# Substitutions in a minibinder against an anti-sigma factor antagonist

The target is an anti-sigma factor antagonist from a Planctomycetota bacterium. Its site is largely helical, with nonpolar side chains lying among charged and polar ones, and is bordered by loops. Every structure and effect described here comes from prediction, and none from a binding measurement.

Target sequence: MAELFRTQPVEGSHERYELSLSGRIYADSAPALKEHLIGLADKGLKQLLVDGSELEQIDSSGLNVFVHLLKKIRPEGGKIVFYGLNDNIRRVFSITKLETVMGVEADRAAAAGSLGS

Starting binder, 92 residues: SDDDDDNDEIDKKIDGLIDALKIVYEMNPDEEQVDMIPILEKIKDVIDEAKKQGKSKEEIKEEIRKRMKKVKDDGDKEYVDVFIDLIFGEYQ

Backbone model:
Amino acid sequence: MAELFRTQPVEGSHERYELSLSGRIYADSAPALKEHLIGLADKGLKQLLVDGSELEQIDSSGLNVFVHLLKKIRPEGGKIVFYGLNDNIRRVFSITKLETVMGVEADRAAAAGSLGS
Amino acid sequence: SDDDDDNDEIDKKIDGLIDALKIVYEMNPDEEQVDMIPILEKIKDVIDEAKKQGKSKEEIKEEIRKRMKKVKDDGDKEYVDVFIDLIFGEYQ
Repeated sequence: MAELFRTQPVEGSHERYELSLSGRIYADSAPALKEHLIGLADKGLKQLLVDGSELEQIDSSGLNVFVHLLKKIRPEGGKIVFYGLNDNIRRVFSITKLETVMGVEADRAAAAGSLGS
Repeated sequence: SDDDDDNDEIDKKIDGLIDALKIVYEMNPDEEQVDMIPILEKIKDVIDEAKKQGKSKEEIKEEIRKRMKKVKDDGDKEYVDVFIDLIFGEYQ
């Protein structure tokens, strides 16, 4: 089952979801991801924990998904935190300054802890 | 379809990247950030000019690399390649 993205609620929460990414998030997949995540935000998503350990590449279309999601949820105290990003993608987040507004952590425990309080 | 579809997609990607960074800067107004917006706007100008001249994707990328070396001194070529990858979405 080779899906580009999958979401699941975390510990039965209505507000925290885990998103698992794999492969390449480009213009052909970014609109579906955006529609899905914005839909979850409309239903109360506040915290997104992103497993990027299988994410190979992302372009500006993919980055825009997360920037727009954050713009929508941040006024309600929402947060987005990534973990497991490869070196190339971590450099993208550093150069674009996404790491200053979204969390980037080494592993799931650190990422989940940053969302905690 | 044609190369025209690819050129429209490049325009959307560079415009989207500029807009995304503007949103990021609004969220974090800390002055410590290196301002990349003027650099991206210069890259957009290079793209627009090269498209008017009928240059291919590969020619546009090379023109960006050439002109951005002169803008920021030789040491910062790494971010130019990252921006090219984000806009054109093709290379490792």

The binder's helix 1 runs past target Ser60, Asn64, Val67 and Val101, while its helix 4 meets target Leu63, Arg91, Val92 and Ile95. Substitutions always refer to the binder. Each mutant is compared with the template, the best design so far, which at first is the starting binder.

## N28Q, E78K and L86F

These substitutions are predicted to destabilize the complex. Lys78 loses the salt bridge that Glu78 makes with target Arg91, as expected when an acid becomes a base. Gln28 hydrogen-bonds to target Arg74 and the Thr100 backbone, and Phe86 occupies roughly the place of Leu86. The charge reversal is a plausible cost, but it is not tested alone.

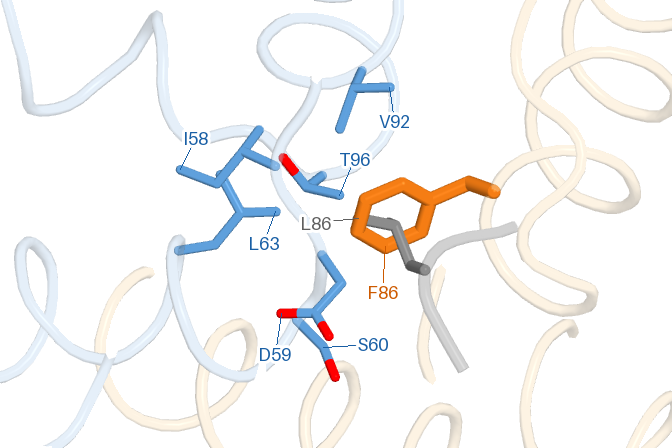
L86F beside target Asp59, Ser60, Leu63 and Val92, with the old side chain gray, the new one orange and target residues blue. The close-ups each come from a single predicted structure, whose polar contacts are dashed; the text counts only contacts that most of the models share.

## L21I, N28E and E78W

Predicted stability is essentially unchanged, and the template is kept. Glu28, in a loop, trades a hydrogen bond with target Thr100 for a salt bridge with Arg74. Trp78 gives up the salt bridge to target Arg91, and Ile21 only grazes target Thr96, against which leucine packs. Gains and losses may cancel.

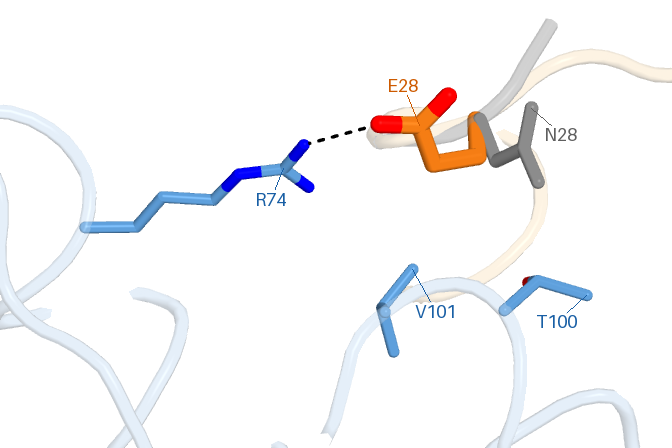
N28E with target Arg74, Thr100 and Val101.

## L86F

On its own, L86F is predicted to destabilize the complex. Leu86, in helix 4, packs against target Asp59, Leu63 and Val92 and forms a backbone hydrogen bond with Ser60. Phenylalanine keeps the packing partners but loses that bond. Binder Val82 also parts from target Val92, and binder Gly89 from target Tyr26. The ring may be too bulky to fit without displacing its neighbors.

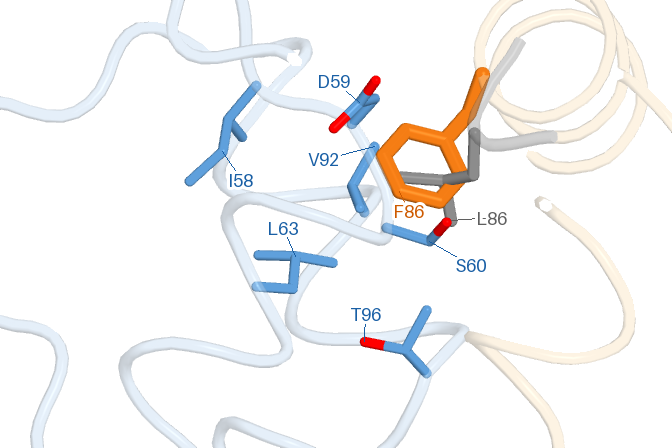
L86F among target Asp59, Ser60, Leu63 and Val92.

## G16S, I23T and L86S

A large destabilization is predicted for this mutant. Ser86 hydrogen-bonds to target Ser60 but gives up leucine's packing. In helix 1, Thr23 retains target Val67 while losing Lys71, and Ser16 lacks the backbone hydrogen bond that glycine makes to target Asn64. Shrinking nonpolar side chains on both helices probably leaves the interface underfilled.

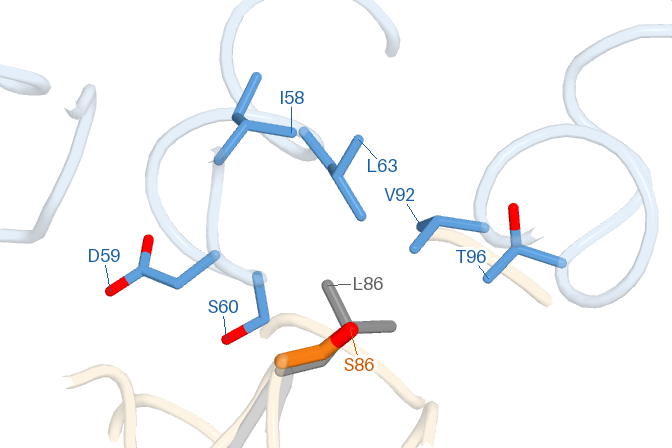
L86S near target Ser60, Leu63 and Val92.

## L86R

Arginine at this position is predicted to destabilize the complex greatly. Of leucine's partners on the target, only Val92 remains, and no salt bridge forms with nearby Asp59. The likely problem is a long, charged side chain in a largely nonpolar niche. A new salt bridge between binder Glu26 and target Lys71 does not compensate.

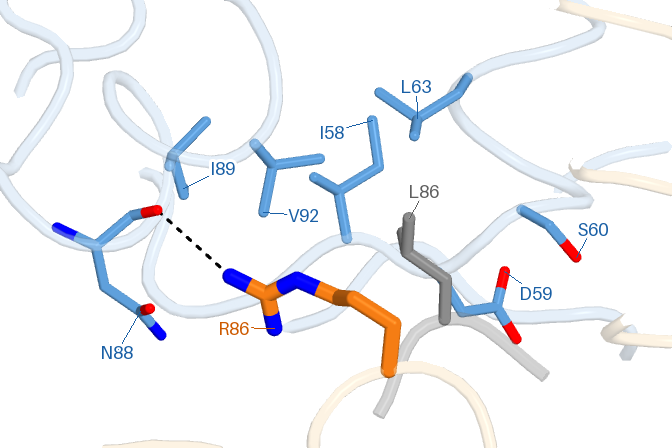
L86R with target Asp59, Leu63, Asn88 and Val92.

## G16T, V82D and F83A

Together, these substitutions are predicted to destabilize the complex. Asp82 gains a salt bridge with target Arg91 but loses valine's contact with Val92, and Ala83 no longer reaches target Ile95. Thr16 adds packing on target Ser60 and Asn64, while binder Lys13 loses its salt bridge to target Asp59. The new polar contacts may be poor payment for the nonpolar packing lost from helix 4.

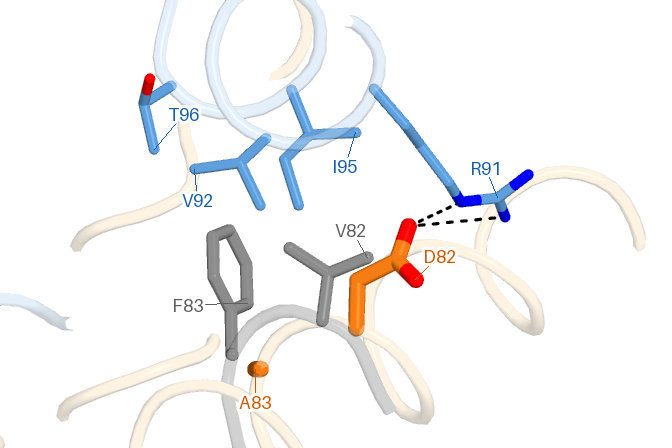
V82D and F83A facing target Arg91, Val92 and Ile95.

## K13T, L17Y and V24M

The complex is predicted to be strongly destabilized. Thr13 cannot replace lysine's salt bridge with target Asp59. Tyr17 extends to target Leu63 and Thr96, and Met24 adds target Val67 to valine's partners, yet binder Tyr25, Met27 and Asn28 each lose contact with part of the target. The larger side chains may shift helix 1.

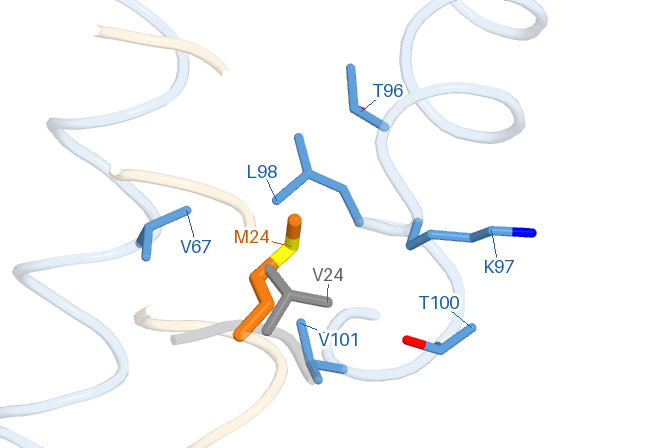
V24M with target Val67, Lys97, Leu98 and Val101.

## M27F, Q33E and L86A

Here the prediction is a severe destabilization. The mutant cannot be placed reliably on the target, so its contacts offer no explanation. In the template, Met27 lies against target Leu70, Lys71, Arg74 and Val101, and Gln33 against target Lys97. A rigid ring at 27 or a cavity at 86 could each be harmful.

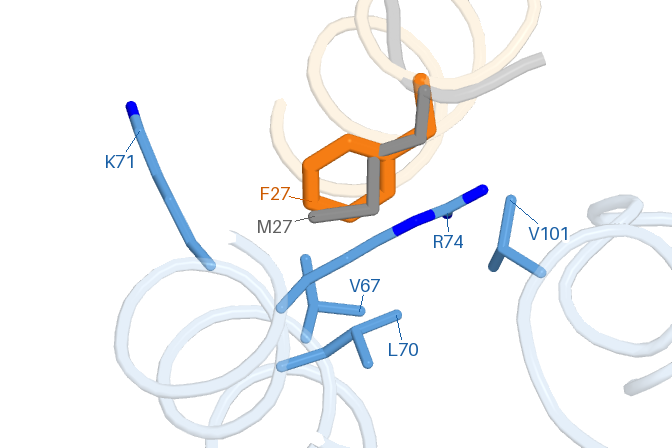
M27F near target Leu70, Lys71, Arg74 and Val101.

## L86N

This substitution is predicted to destabilize the complex. Asparagine is close to leucine in size, but polar. It hydrogen-bonds to the backbone of target Ile58 and abandons the packing on Asp59, Leu63 and Val92. Taken with phenylalanine and arginine, it suggests that both shape and nonpolar character matter here.

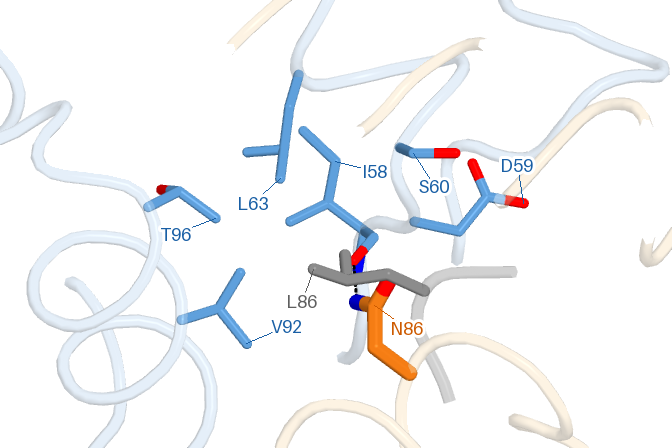
L86N beside target Ile58, Ser60, Leu63 and Val92.

## I23Y, V24W and L86N

This combination is predicted to destabilize the complex severely, and it yields no dependable binding geometry. L86N is already unfavorable alone. The further loss may reflect crowding by the aromatic rings where Ile23 meets target Val67 and Lys71, and where Val24 meets target Lys97, Leu98 and Val101.

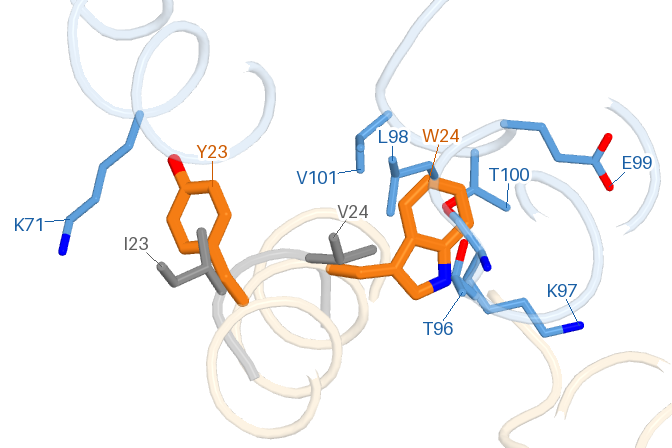
V24W and I23Y laid onto the template's pose, near target Lys71, Lys97, Leu98 and Val101.

## G89P

G89P is predicted to stabilize the complex and becomes the template. Gly89, in the loop after helix 4, offers only a backbone hydrogen bond to target Tyr26. The proline ring packs against both Tyr26 and Asp59, while binder Glu90 takes up a backbone hydrogen bond to Tyr26 and binder Tyr91 settles against it. Proline restricts backbone rotation, so it may also hold the loop in a suitable shape.

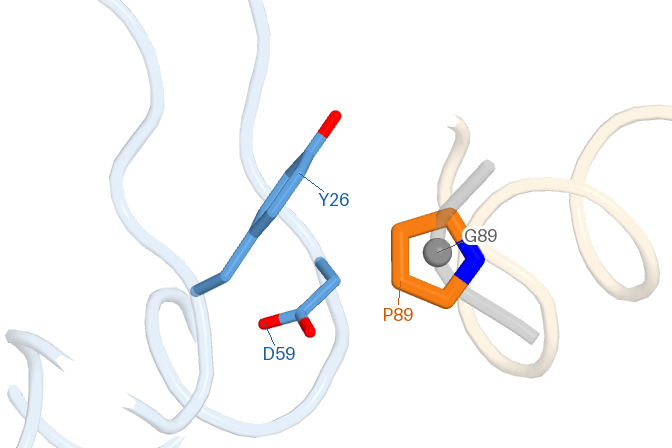
G89P against target Tyr26 and Asp59.

## I23N, M27L and Q92W

Relative to the new template, these substitutions are predicted to destabilize the complex markedly. Leu27 preserves methionine's contacts, and Trp92 finds no lasting partner. Asn23 gains a hydrogen bond to target Lys71 but loses isoleucine's contact with His68. Binder Ala20 and Val24 also leave target Val67, suggesting that helix 1 sits less snugly.

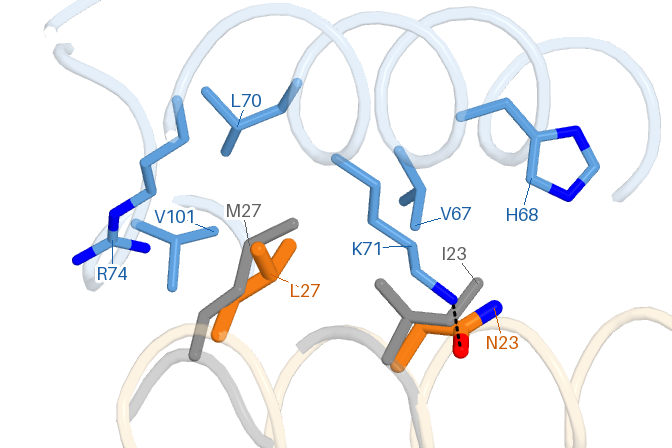
M27L and I23N with target Val67, His68, Lys71 and Arg74.

## I23L, M27Q and L86F

A steep loss of complex stability is predicted. The mutant's position on the target is too uncertain for its contacts to be read. L86F carries a predicted cost of its own, and altered branching at 23 or a polar amide near target Leu70 and Val101 may add to it.

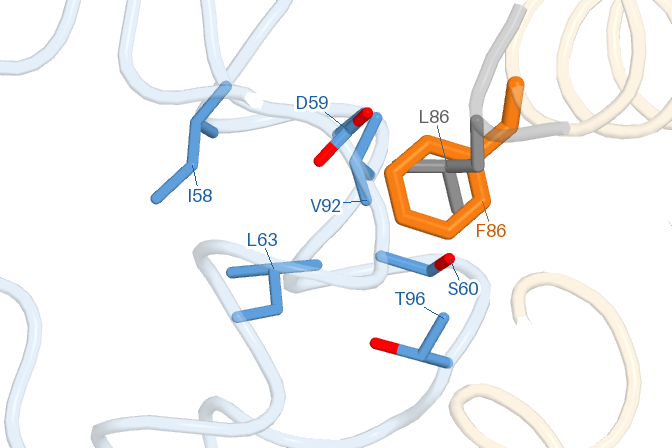
L86F with target Asp59, Leu63, Val92 and Thr96.

## K13R, G16D and M36Q

This mutant is predicted to stabilize the complex, and its substitutions join G89P in the template. Arg13 keeps the salt bridge with target Asp59 and now packs against it too. Asp16 retains the backbone hydrogen bond to target Asn64, packs on Ser61 and Asn64, and hydrogen-bonds to Ser61. In helix 2, Gln36 bonds to the backbone of target Ile95, whereas methionine has no stable partner. Each adds a polar contact or packing without removing a nonpolar anchor, although their separate contributions are unknown.

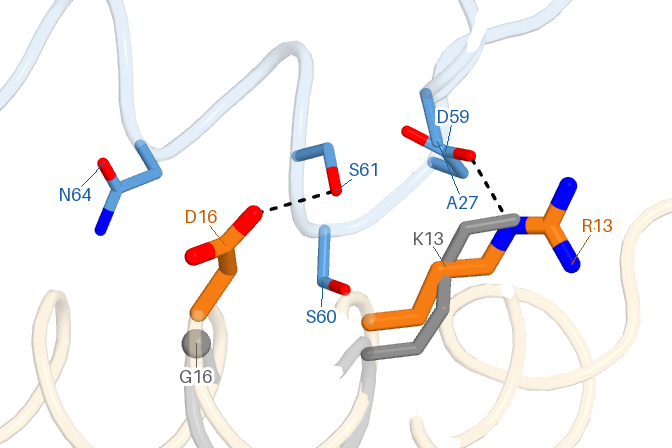
K13R and G16D beside target Asp59, Ser60, Ser61 and Asn64.

## V82L, L86H and P89V

These substitutions are predicted to destabilize the complex greatly. Leu82, though larger than valine, only brushes target Arg91 and Ile95 and loses Val92. His86 hydrogen-bonds to target Ser60 but no longer packs on Leu63. Val89 loses proline's contacts with target Tyr26 and Asp59. The fit of helix 4 and of the following loop both appear to suffer.

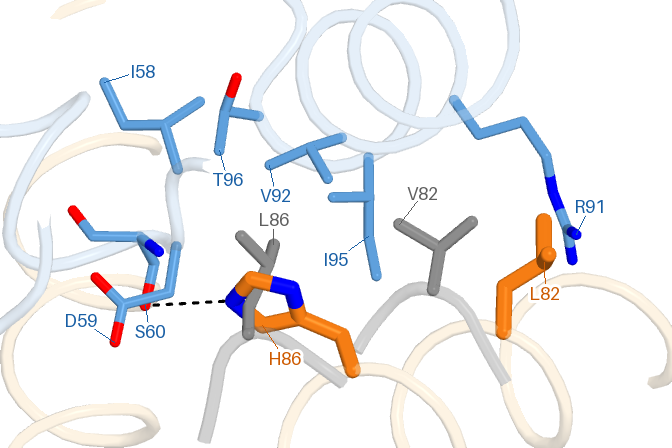
L86H and V82L near target Ser60, Arg91, Val92 and Ile95.

## D2L, E9T and G75I

The mutant is predicted to stabilize the complex and replaces the template. The contacts do not explain this: loop positions 2 and 75 have no steady target partner before or after, and position 9 in helix 1 only skims target Ala27 in either form. Removing negative charge near target Asp28 and Asp59 might help, but this is conjecture.

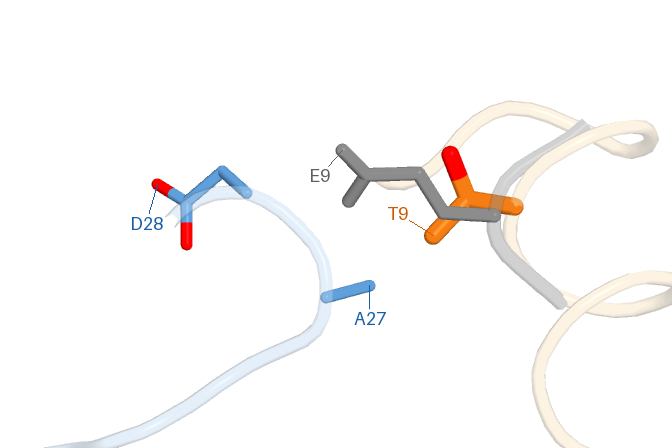
E9T near target Ala27 and Asp28.

## The final design

The best design carries D2L, E9T, K13R, G16D, M36Q, G75I and G89P. Its interface is modeled with confidence, and its complex is predicted to be far more stable than the starting one.

Final sequence: SLDDDDNDTIDKRIDDLIDALKIVYEMNPDEEQVDQIPILEKIKDVIDEAKKQGKSKEEIKEEIRKRMKKVKDDIDKEYVDVFIDLIFPEYQ

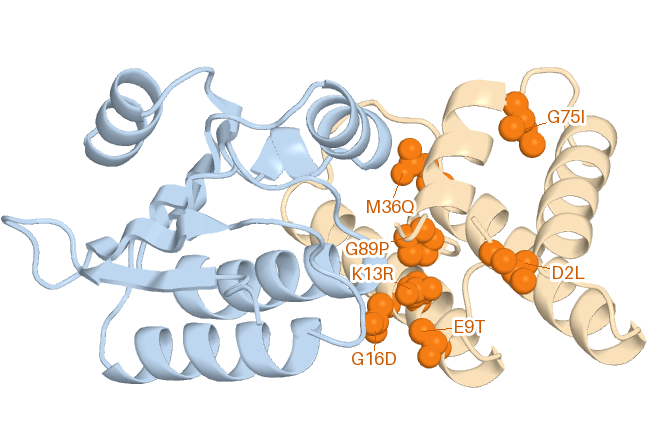
The final complex, with the target pale blue, the binder pale orange and side chains that differ from the start as orange spheres.

## What the predictions favor

The predictions favor closely fitted nonpolar side chains at the center of the interface. The evidence is clearest for binder Leu86, against target Leu63 and Val92, where aromatic, charged and polar replacements are each unfavorable alone. Combined substitutions give less direct support for keeping binder Val82 and Phe83 around target Ile95, and binder Ile23, Val24 and Met27 along the surface formed by target Val67, Leu70, Leu98 and Val101.

At the edge, the predictions favor binder Pro89 against target Tyr26. As a group, they also favor a basic residue at 13 for target Asp59, aspartate at 16 for target Ser61 and Asn64, and glutamine at 36 for the target Ile95 backbone. The changes to avoid are crowding the central positions with rings and trading their packing for a hydrogen bond or salt bridge.